Recognition of S-adenosylmethionine decarboxylase by an antibody Fv

The starting design is an antibody Fv that rests its loops across a helical face of S-adenosylmethionine decarboxylase and an adjoining loop. All structures and binding effects described here are computed predictions, not measurements.

Target sequence: MMNNWRELAADIIRQRLIVEGTLHSPFTAEQMTKYCSEITKVLNMTSVTAPVCNYDGDYGWCAYMHWKESGMHIYAWDERTPSFFSVDIYTCKYFEPSDAVEYTKNFFGEQLINIVWKE

Starting design: VH: QVQLVQSGAEVKKPGSSVKVSCKASGYNFRFGFYEWVRQAPGQGLEWMGIIVILSDITDYNQRFKGRVTITADESTSTAYMELSSLRSEDTAVYYCARRSLDYEDYTYLWGQGTLVTVSS VL: DIVMTQTPLSLSVTPGQPASISCRSSQSSLDLSVYAEYHWYLQKPGQSPQLLIYEISNRASGVPDRFSGSGSGTDFTLKISRVEAEDVGVYYCMQELQYHTTFGQGTKLEIK

Backbone model:
Amino acid sequence: MMNNWRELAADIIRQRLIVEGTLHSPFTAEQMTKYCSEITKVLNMTSVTAPVCNYDGDYGWCAYMHWKESGMHIYAWDERTPSFFSVDIYTCKYFEPSDAVEYTKNFFGEQLINIVWKE
Amino acid sequence: QVQLVQSGAEVKKPGSSVKVSCKASGYNFRFGFYEWVRQAPGQGLEWMGIIVILSDITDYNQRFKGRVTITADESTSTAYMELSSLRSEDTAVYYCARRSLDYEDYTYLWGQGTLVTVSS
Amino acid sequence: DIVMTQTPLSLSVTPGQPASISCRSSQSSLDLSVYAEYHWYLQKPGQSPQLLIYEISNRASGVPDRFSGSGSGTDFTLKISRVEAEDVGVYYCMQELQYHTTFGQGTKLEIK
Repeated sequence: MMNNWRELAADIIRQRLIVEGTLHSPFTAEQMTKYCSEITKVLNMTSVTAPVCNYDGDYGWCAYMHWKESGMHIYAWDERTPSFFSVDIYTCKYFEPSDAVEYTKNFFGEQLINIVWKE
Repeated sequence: QVQLVQSGAEVKKPGSSVKVSCKASGYNFRFGFYEWVRQAPGQGLEWMGIIVILSDITDYNQRFKGRVTITADESTSTAYMELSSLRSEDTAVYYCARRSLDYEDYTYLWGQGTLVTVSS
Repeated sequence: DIVMTQTPLSLSVTPGQPASISCRSSQSSLDLSVYAEYHWYLQKPGQSPQLLIYEISNRASGVPDRFSGSGSGTDFTLKISRVEAEDVGVYYCMQELQYHTTFGQGTKLEIK
């Protein structure tokens, strides 16, 4: 099946950023809570709820951050070697992708092995 | 080993300005959120504003009506708070603070405070 | 503008007795579109404020279990089950809404 992408509502801002990386140690629930709280401020977003963190017995920890400007989903595969994470940001408000990427690099520091991102 | 060291006490005249510095050490300054809180003698805590260094975002308590300006210098790892058009009511201890980087700890790290005395 | 109102503003307690401090936010409980955090701080004489309770009911590290917090909506309570001499100082409730922080007026706790 072919996808013929076209803008159905070109006047609506829909900014996306995927940030993924590998870690020397798992992305824990405590880290996800702090990451959600801090990146909200870094990107100038408005929280609607506290971060929602859950352990998925098949994969690892996951988190959801709901913003008025849309939100962010985090998923970790902490049983892999190396551990892997994916952060999926979707907003209707402009943010600097480099702010999110640089924040993420600093947040993990020496725990981080590799990082990639896609706009 | 993370420390916030503030500039020394100041005596100012009404109508002048004061700029208090807050030097951070033992922490990557660029990723910090720095807040300013003051406490007049015998009074409670009053939040003045915040700066998010990485994204250069500031927000202020509207009570000050634009008299407060919070800035930062990454090259010296120093945050600044400037309060203009000083009045006697601005006599207070001024604190800088930032939230702990320890994700199990919601405690703020506080500077030692800077006494600013406004008198004629 | 948000106002955090504490009651009482002053409290004198016999050692070993309980104490209770109430805090109310002027933020409408129907404004659920914006998430706010609520905390309690203690400022002992001559010291900077220290965190006691974060997010309504969670004790900060090193805080004795005689301290507890509760509340919902716009009404919050700090309780001390048995007051000790080291508990003297001024207690502040605090709301964090996005970037903006608002302190209550403070409650001075003294030993009778």

Binder residues carry the prefix H: (heavy chain) or L: (light chain), and residues without a prefix belong to the target. Numbering is sequential along each chain and follows no antibody scheme.

The heavy chain covers the helices. H:F31 lies against E102, Y103 and N106, H:L54 against D99 and Y103, and H:F33 against E38, K41 and V42. H:S55 hydrogen bonds to the V42 backbone. In CDR-H3, the backbone of H:S100 bonds to K34, and H:Y103 rests on Q31 and K34. The light chain follows the target loop, with L:Y35 lying along S47 to A50, while L:E96 forms a salt bridge with K41.

1. The first step mutates L to D at position H:54, and predicted binding drops sharply. The leucine rests on D99 and Y103, whereas the variant has no reliable pose. Aspartate probably both removes hydrophobic cover from Y103 and brings a repelling charge toward D99. The starting design remains the working design.

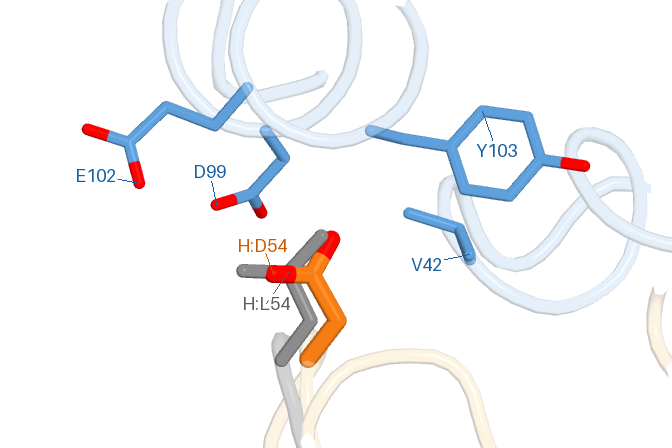
L to D at position H:54 is overlaid on the earlier pose, with the old side chain in gray, the new in orange, and target residues V42, D99, E102 and Y103 in blue. These views use one predicted model apiece and draw its polar contacts as dashes; the text goes by what most predictions agree on, which may be fewer bonds.

2. Per the model, combining R to Y at position H:30, F to T at H:31, L to W at H:101 and D to W at H:102 greatly lowers affinity. Only H:F31 makes substantial contact beforehand, and the variant cannot be placed with confidence. Losing that ring or crowding two tryptophans near K34 could each be responsible.

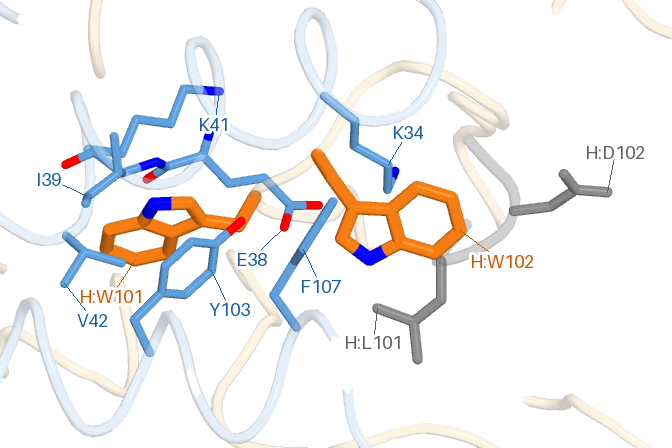
L to W at H:101 and D to W at H:102 are overlaid on the earlier pose near K34, E38, V42, Y103 and F107.

3. Versus the working design, a variant with S to D at position H:100 and Y to S at L:35 is predicted to bind far worse. The original residues hold K34 and the S47 to A50 stretch, respectively. No dependable pose emerges. Serine is probably too small to cover that stretch, although the aspartate may share the blame.

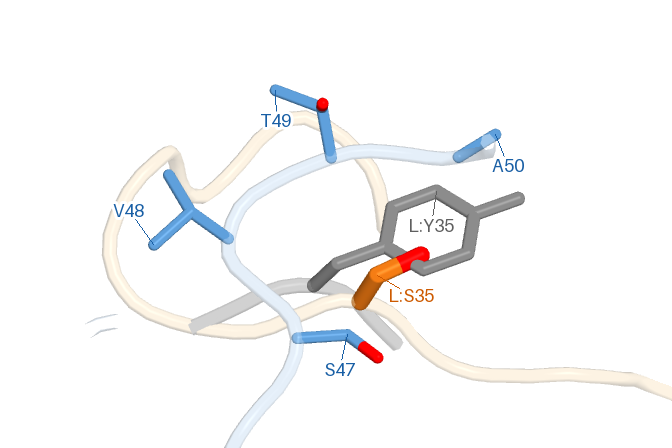
Y to S at L:35 appears with S47, V48, T49 and A50.

4. For the variant with L to I at position H:54, computed affinity declines. Its pose is uncertain, so contacts cannot settle why. Isoleucine is similarly hydrophobic but branches closer to the backbone, which suggests that shape matters beside D99 and Y103. The penalty is milder than with aspartate, and leucine stays.

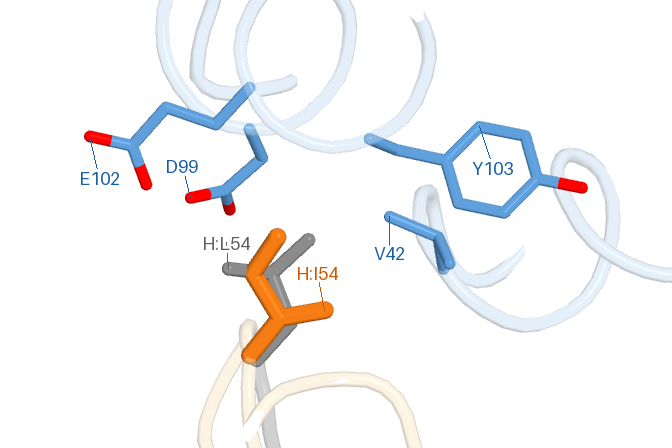
L to I at H:54 is shown among V42, D99, E102 and Y103.

5. Carrying F to T at position H:31, V to D at H:52, V to Y at L:34 and Y to F at L:35, the Fv is predicted to be a much weaker binder. Beforehand, H:F31 meets E102, Y103 and N106, H:V52 grazes K41 and V42, and the light-chain pair lines the target loop. With several patches disturbed and no trustworthy pose, the cause cannot be assigned.

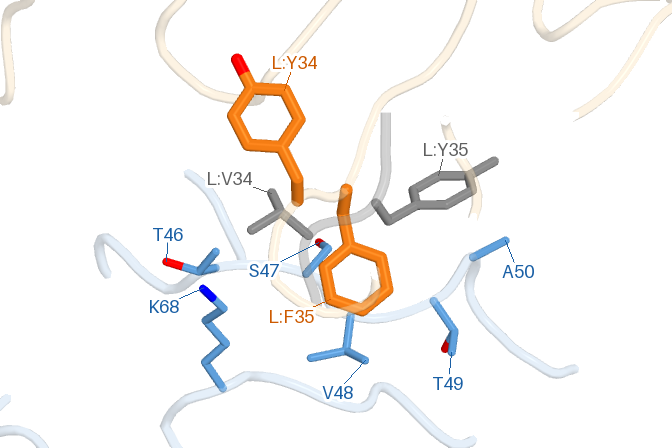
V to Y at L:34 and Y to F at L:35 are overlaid on the earlier pose beside T46 to A50 and K68.

6. The thing to know about D to Q at position H:102 is that it strengthens the modelled interaction. Both residues only brush K34, and glutamine also brushes N106. Elsewhere H:L54 gains contact with E102, H:L101 meets E38 and H:Y103 hydrogen bonds to E30, while H:N28 loses its bond to N106. Removing a negative charge may help the loop settle on a face rich in acidic residues. This becomes the working design.

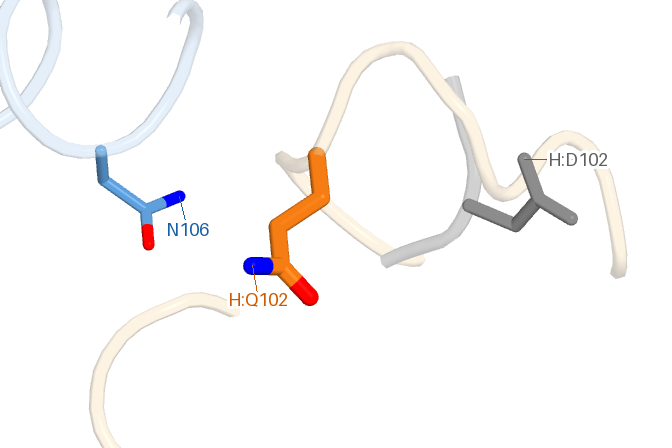
D to Q at H:102 is shown near N106, with the old binder laid onto the new pose.

7. With Y to H at position L:35, predicted binding goes down. Histidine keeps the backbone hydrogen bond with S47 and still lies along the loop, but L:E37 loses a hydrogen bond to S37. The local contacts explain little, though the larger tyrosine ring may cover this surface better.

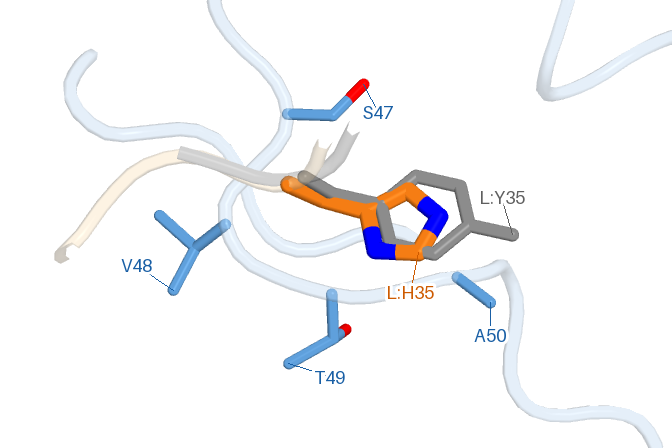
Y to H at L:35 is drawn against S47, V48, T49 and A50.

8. Per the model, S to N at position H:55 lowers affinity severely. Serine hydrogen bonds to the V42 backbone, and the variant finds no convincing pose. Asparagine can also form hydrogen bonds, so the likely problem is its extra length so near the target's main chain.

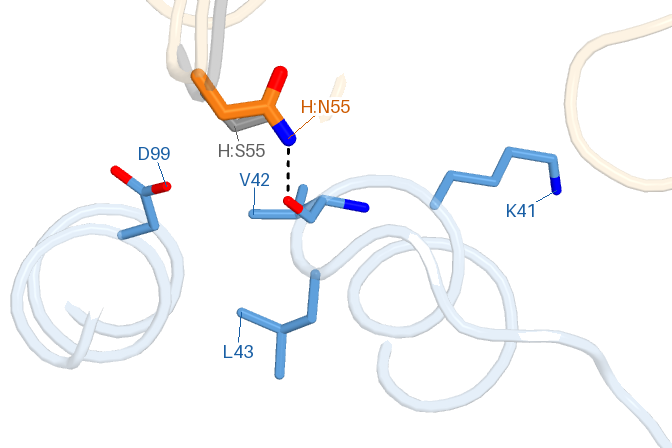
S to N at H:55 appears beside K41, V42, L43 and D99.

9. Versus the working design, the pairing of Y to D at position L:35 and E to F at L:37 is expected to bind worse. Aspartate keeps none of the tyrosine's steady contacts, and phenylalanine rests on S37 where glutamate makes a hydrogen bond. The pose shifts, L:V34 and L:Q98 lose contacts with T46, and L:E55 approaches the like-charged E30. Either mutation could contribute.

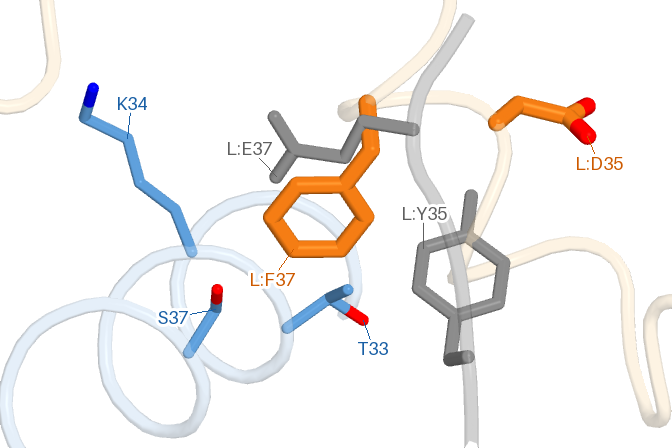
E to F at L:37 and Y to D at L:35 are shown with T33, K34 and S37, the old binder laid onto the new pose.

10. For the variant with Y to A at position H:103 and Y to L at L:99, predicted affinity improves. Alanine gives up contacts with E30 and K34, keeps Q31 and F107, and adds a backbone-to-backbone hydrogen bond with F107. Its small size plausibly lets the main chain approach. Leucine stays against K41 without the tyrosine's hydrogen bonds. Elsewhere H:V52 settles on V42, while L:Y35 loses its bond with S47 and L:V34 leaves T46. Both mutations enter the working design, their separate effects unknown.

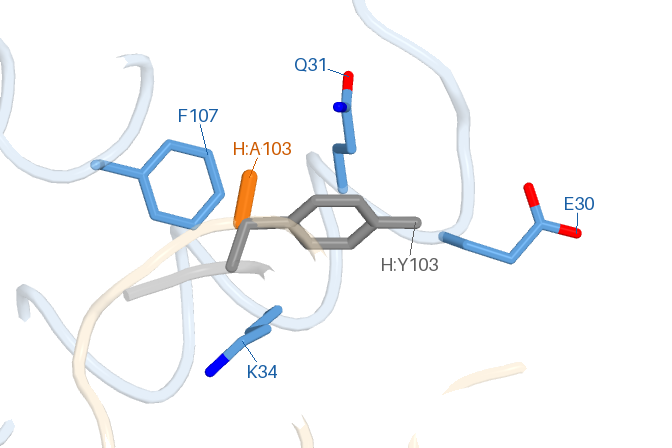
Y to A at H:103 is shown with E30, Q31, K34 and F107.

11. Carrying V to E at position L:34, the Fv is a stronger binder in the prediction. Valine has no steady contact by now, glutamate merely grazes A50, and L:E37 loses a salt bridge with K41. These contacts do not explain the gain. The mutation is carried forward.

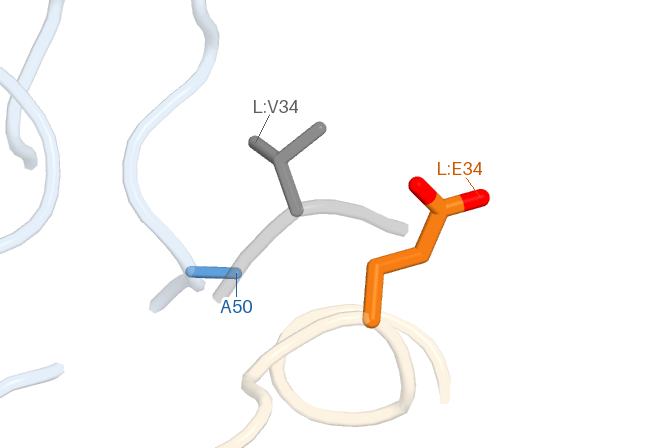
V to E at L:34 appears near A50, with the old binder laid onto the new pose.

12. The point about Q to D at position H:102 is that it weakens the computed interaction. Aspartate hydrogen bonds to N106, and the L:E37 salt bridge returns, but the backbone bonds to K34 from both H:102 and H:S100 disappear. This agrees with step 6 and suggests that the seating of the loop outweighs the added polar contacts. Glutamine stays.

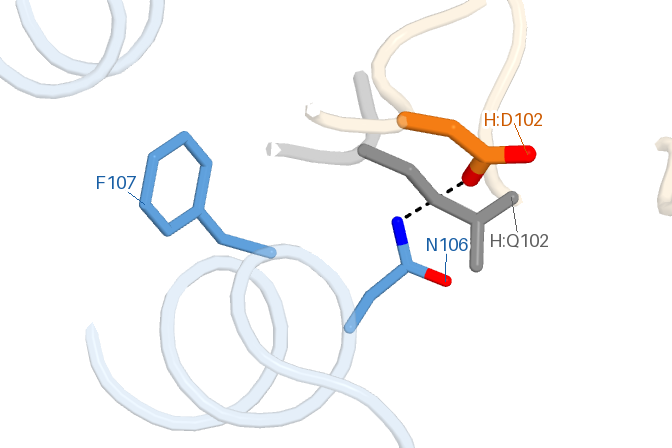
Q to D at H:102 is drawn with N106 and F107.

13. With F to T at position H:31, F to E at H:33, L to I at H:54 and A to Y at H:103, predicted binding falls steeply. Threonine keeps N106 but loses E102. Glutamate pairs with K41 yet sits near the like-charged E38, and isoleucine adds contact with V42. Tyrosine lacks the backbone bond with F107, and CDR-H3 also loses its bonds to K34 and Q31. Several of these costs may add up.

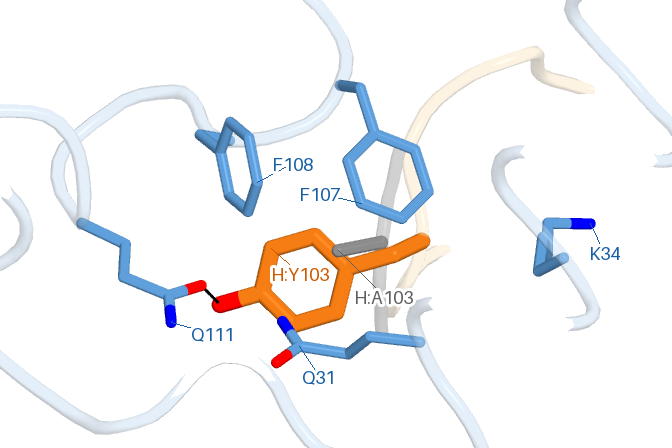
A to Y at H:103 is shown among Q31, K34, F107, F108 and Q111.

14. Per the model, Y to S at position H:106 lowers affinity. Tyrosine lies against K34, while serine makes no lasting contact. An aromatic ring can cover the hydrocarbon part of a lysine, and serine is probably too short to do so. Tyrosine is retained.

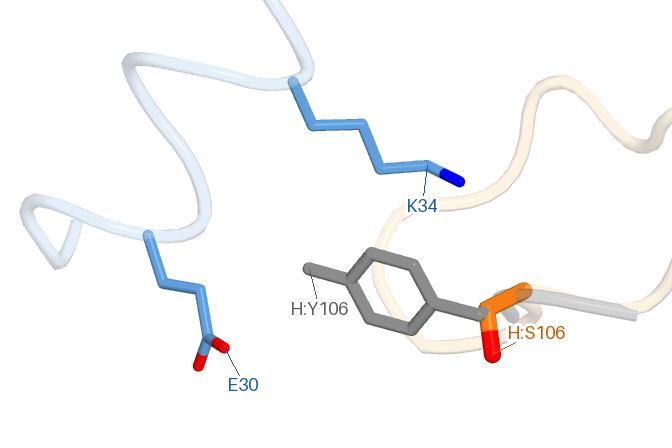
Y to S at H:106 appears beside E30 and K34.

15. Versus the working design, the variant with A to F at position H:103 is predicted to bind worse. The ring reaches E30 and K34 as well as Q31 and F107, and H:R99 moves near both E38 and the like-charged K34. The backbone bond with F107 vanishes, as do those from H:S100 and H:Q102 to K34. This single mutation supports the inference from steps 10 and 13 that a ring here holds the main chain away from F107.

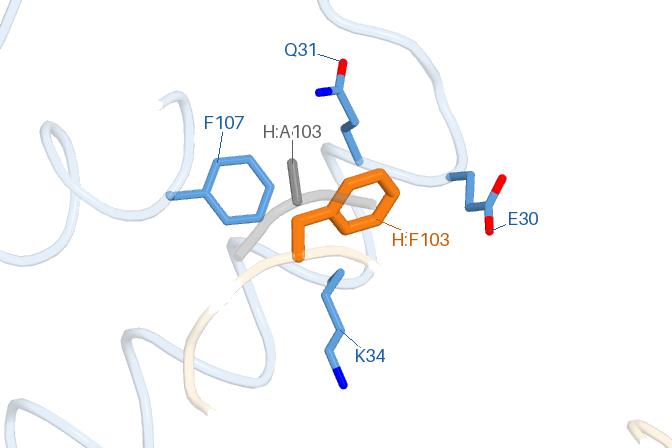
A to F at H:103 is drawn with E30, Q31, K34 and F107.

16. For the variant with L to Q at position H:101, E to L at H:104, D to Q at H:105 and L to Y at L:32, computed affinity declines greatly. H:101 loses target Y103, H:104 trades its hydrogen bond to Q31 for simple contact, and L:32 largely withdraws from S47 to T49. The H:Q105 backbone bonds to K34, but that of H:S100 lets go. No one mutation can be singled out.

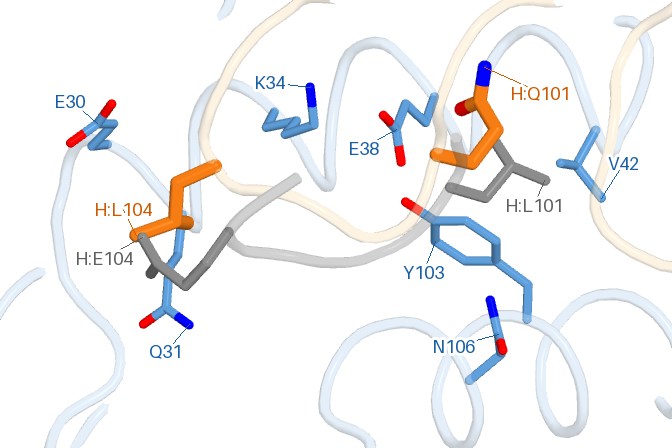
L to Q at H:101 and E to L at H:104 appear with target residues including Q31, K34, E38 and Y103.

17. Carrying V to I at position H:52, L to F at H:101, S to G at L:33 and Q to G at L:98, the Fv is predicted to be a stronger binder. Isoleucine reaches K41 as well as V42, and phenylalanine covers V42 and Y103 where leucine meets E38 and Y103. The glycines make only glancing contact, and L:98 loses its bond to S47, but L:Y35 regains its backbone bond there and L:E34 meets T46. Fuller hydrophobic packing and more pliable loops may both help. All four mutations are kept.

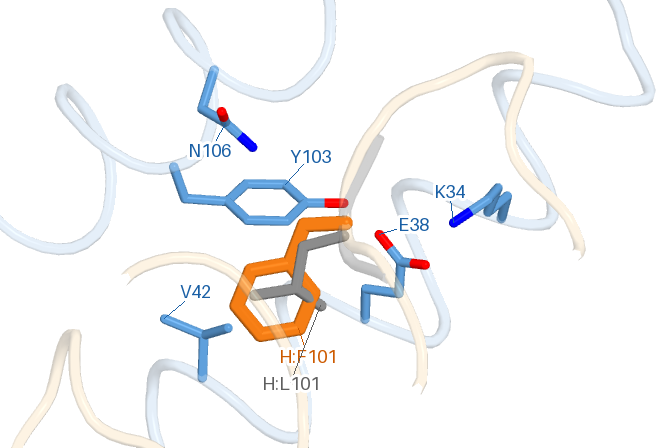
L to F at H:101 is shown among K34, E38, V42, Y103 and N106.

The design from step 17 is the best overall and also carries the mutations from steps 6, 10 and 11. Its interface is modelled with confidence, and it is predicted to bind far better than the starting design.

Final design: VH: QVQLVQSGAEVKKPGSSVKVSCKASGYNFRFGFYEWVRQAPGQGLEWMGIIIILSDITDYNQRFKGRVTITADESTSTAYMELSSLRSEDTAVYYCARRSFQAEDYTYLWGQGTLVTVSS VL: DIVMTQTPLSLSVTPGQPASISCRSSQSSLDLGEYAEYHWYLQKPGQSPQLLIYEISNRASGVPDRFSGSGSGTDFTLKISRVEAEDVGVYYCMQELGLHTTFGQGTKLEIK

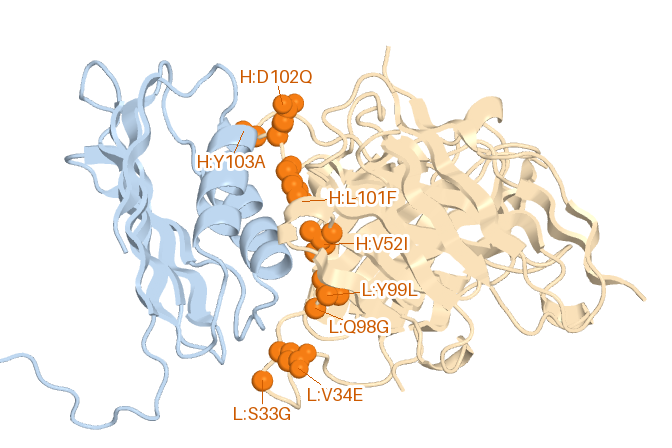
The whole final complex shows the target in pale blue, the binder in pale orange, and side chains that differ from the start as orange spheres.

Against this target, the predictions favor a CDR-H3 whose backbone hydrogen bonds to K34 and F107. That arrangement goes with neutral glutamine at H:102 and small alanine at H:103, supported by an aromatic H:Y106 over K34. Around V42 and Y103 they favor well-fitted hydrophobic side chains, most clearly leucine at H:54, with a small serine at H:55 to reach the V42 backbone. H:F31, H:F33, H:I52 and H:F101 complete this surface, although they are tested only in combinations. Along S47 to A50, tyrosine at L:35 is preferred.

The predictions disfavor aspartate at H:54 or H:102, isoleucine at H:54, asparagine at H:55, a ring at H:103, and smaller replacements for the tyrosines at H:106 and L:35. Extra side-chain contacts, even salt bridges, do not appear to compensate for losing the backbone bonds of CDR-H3.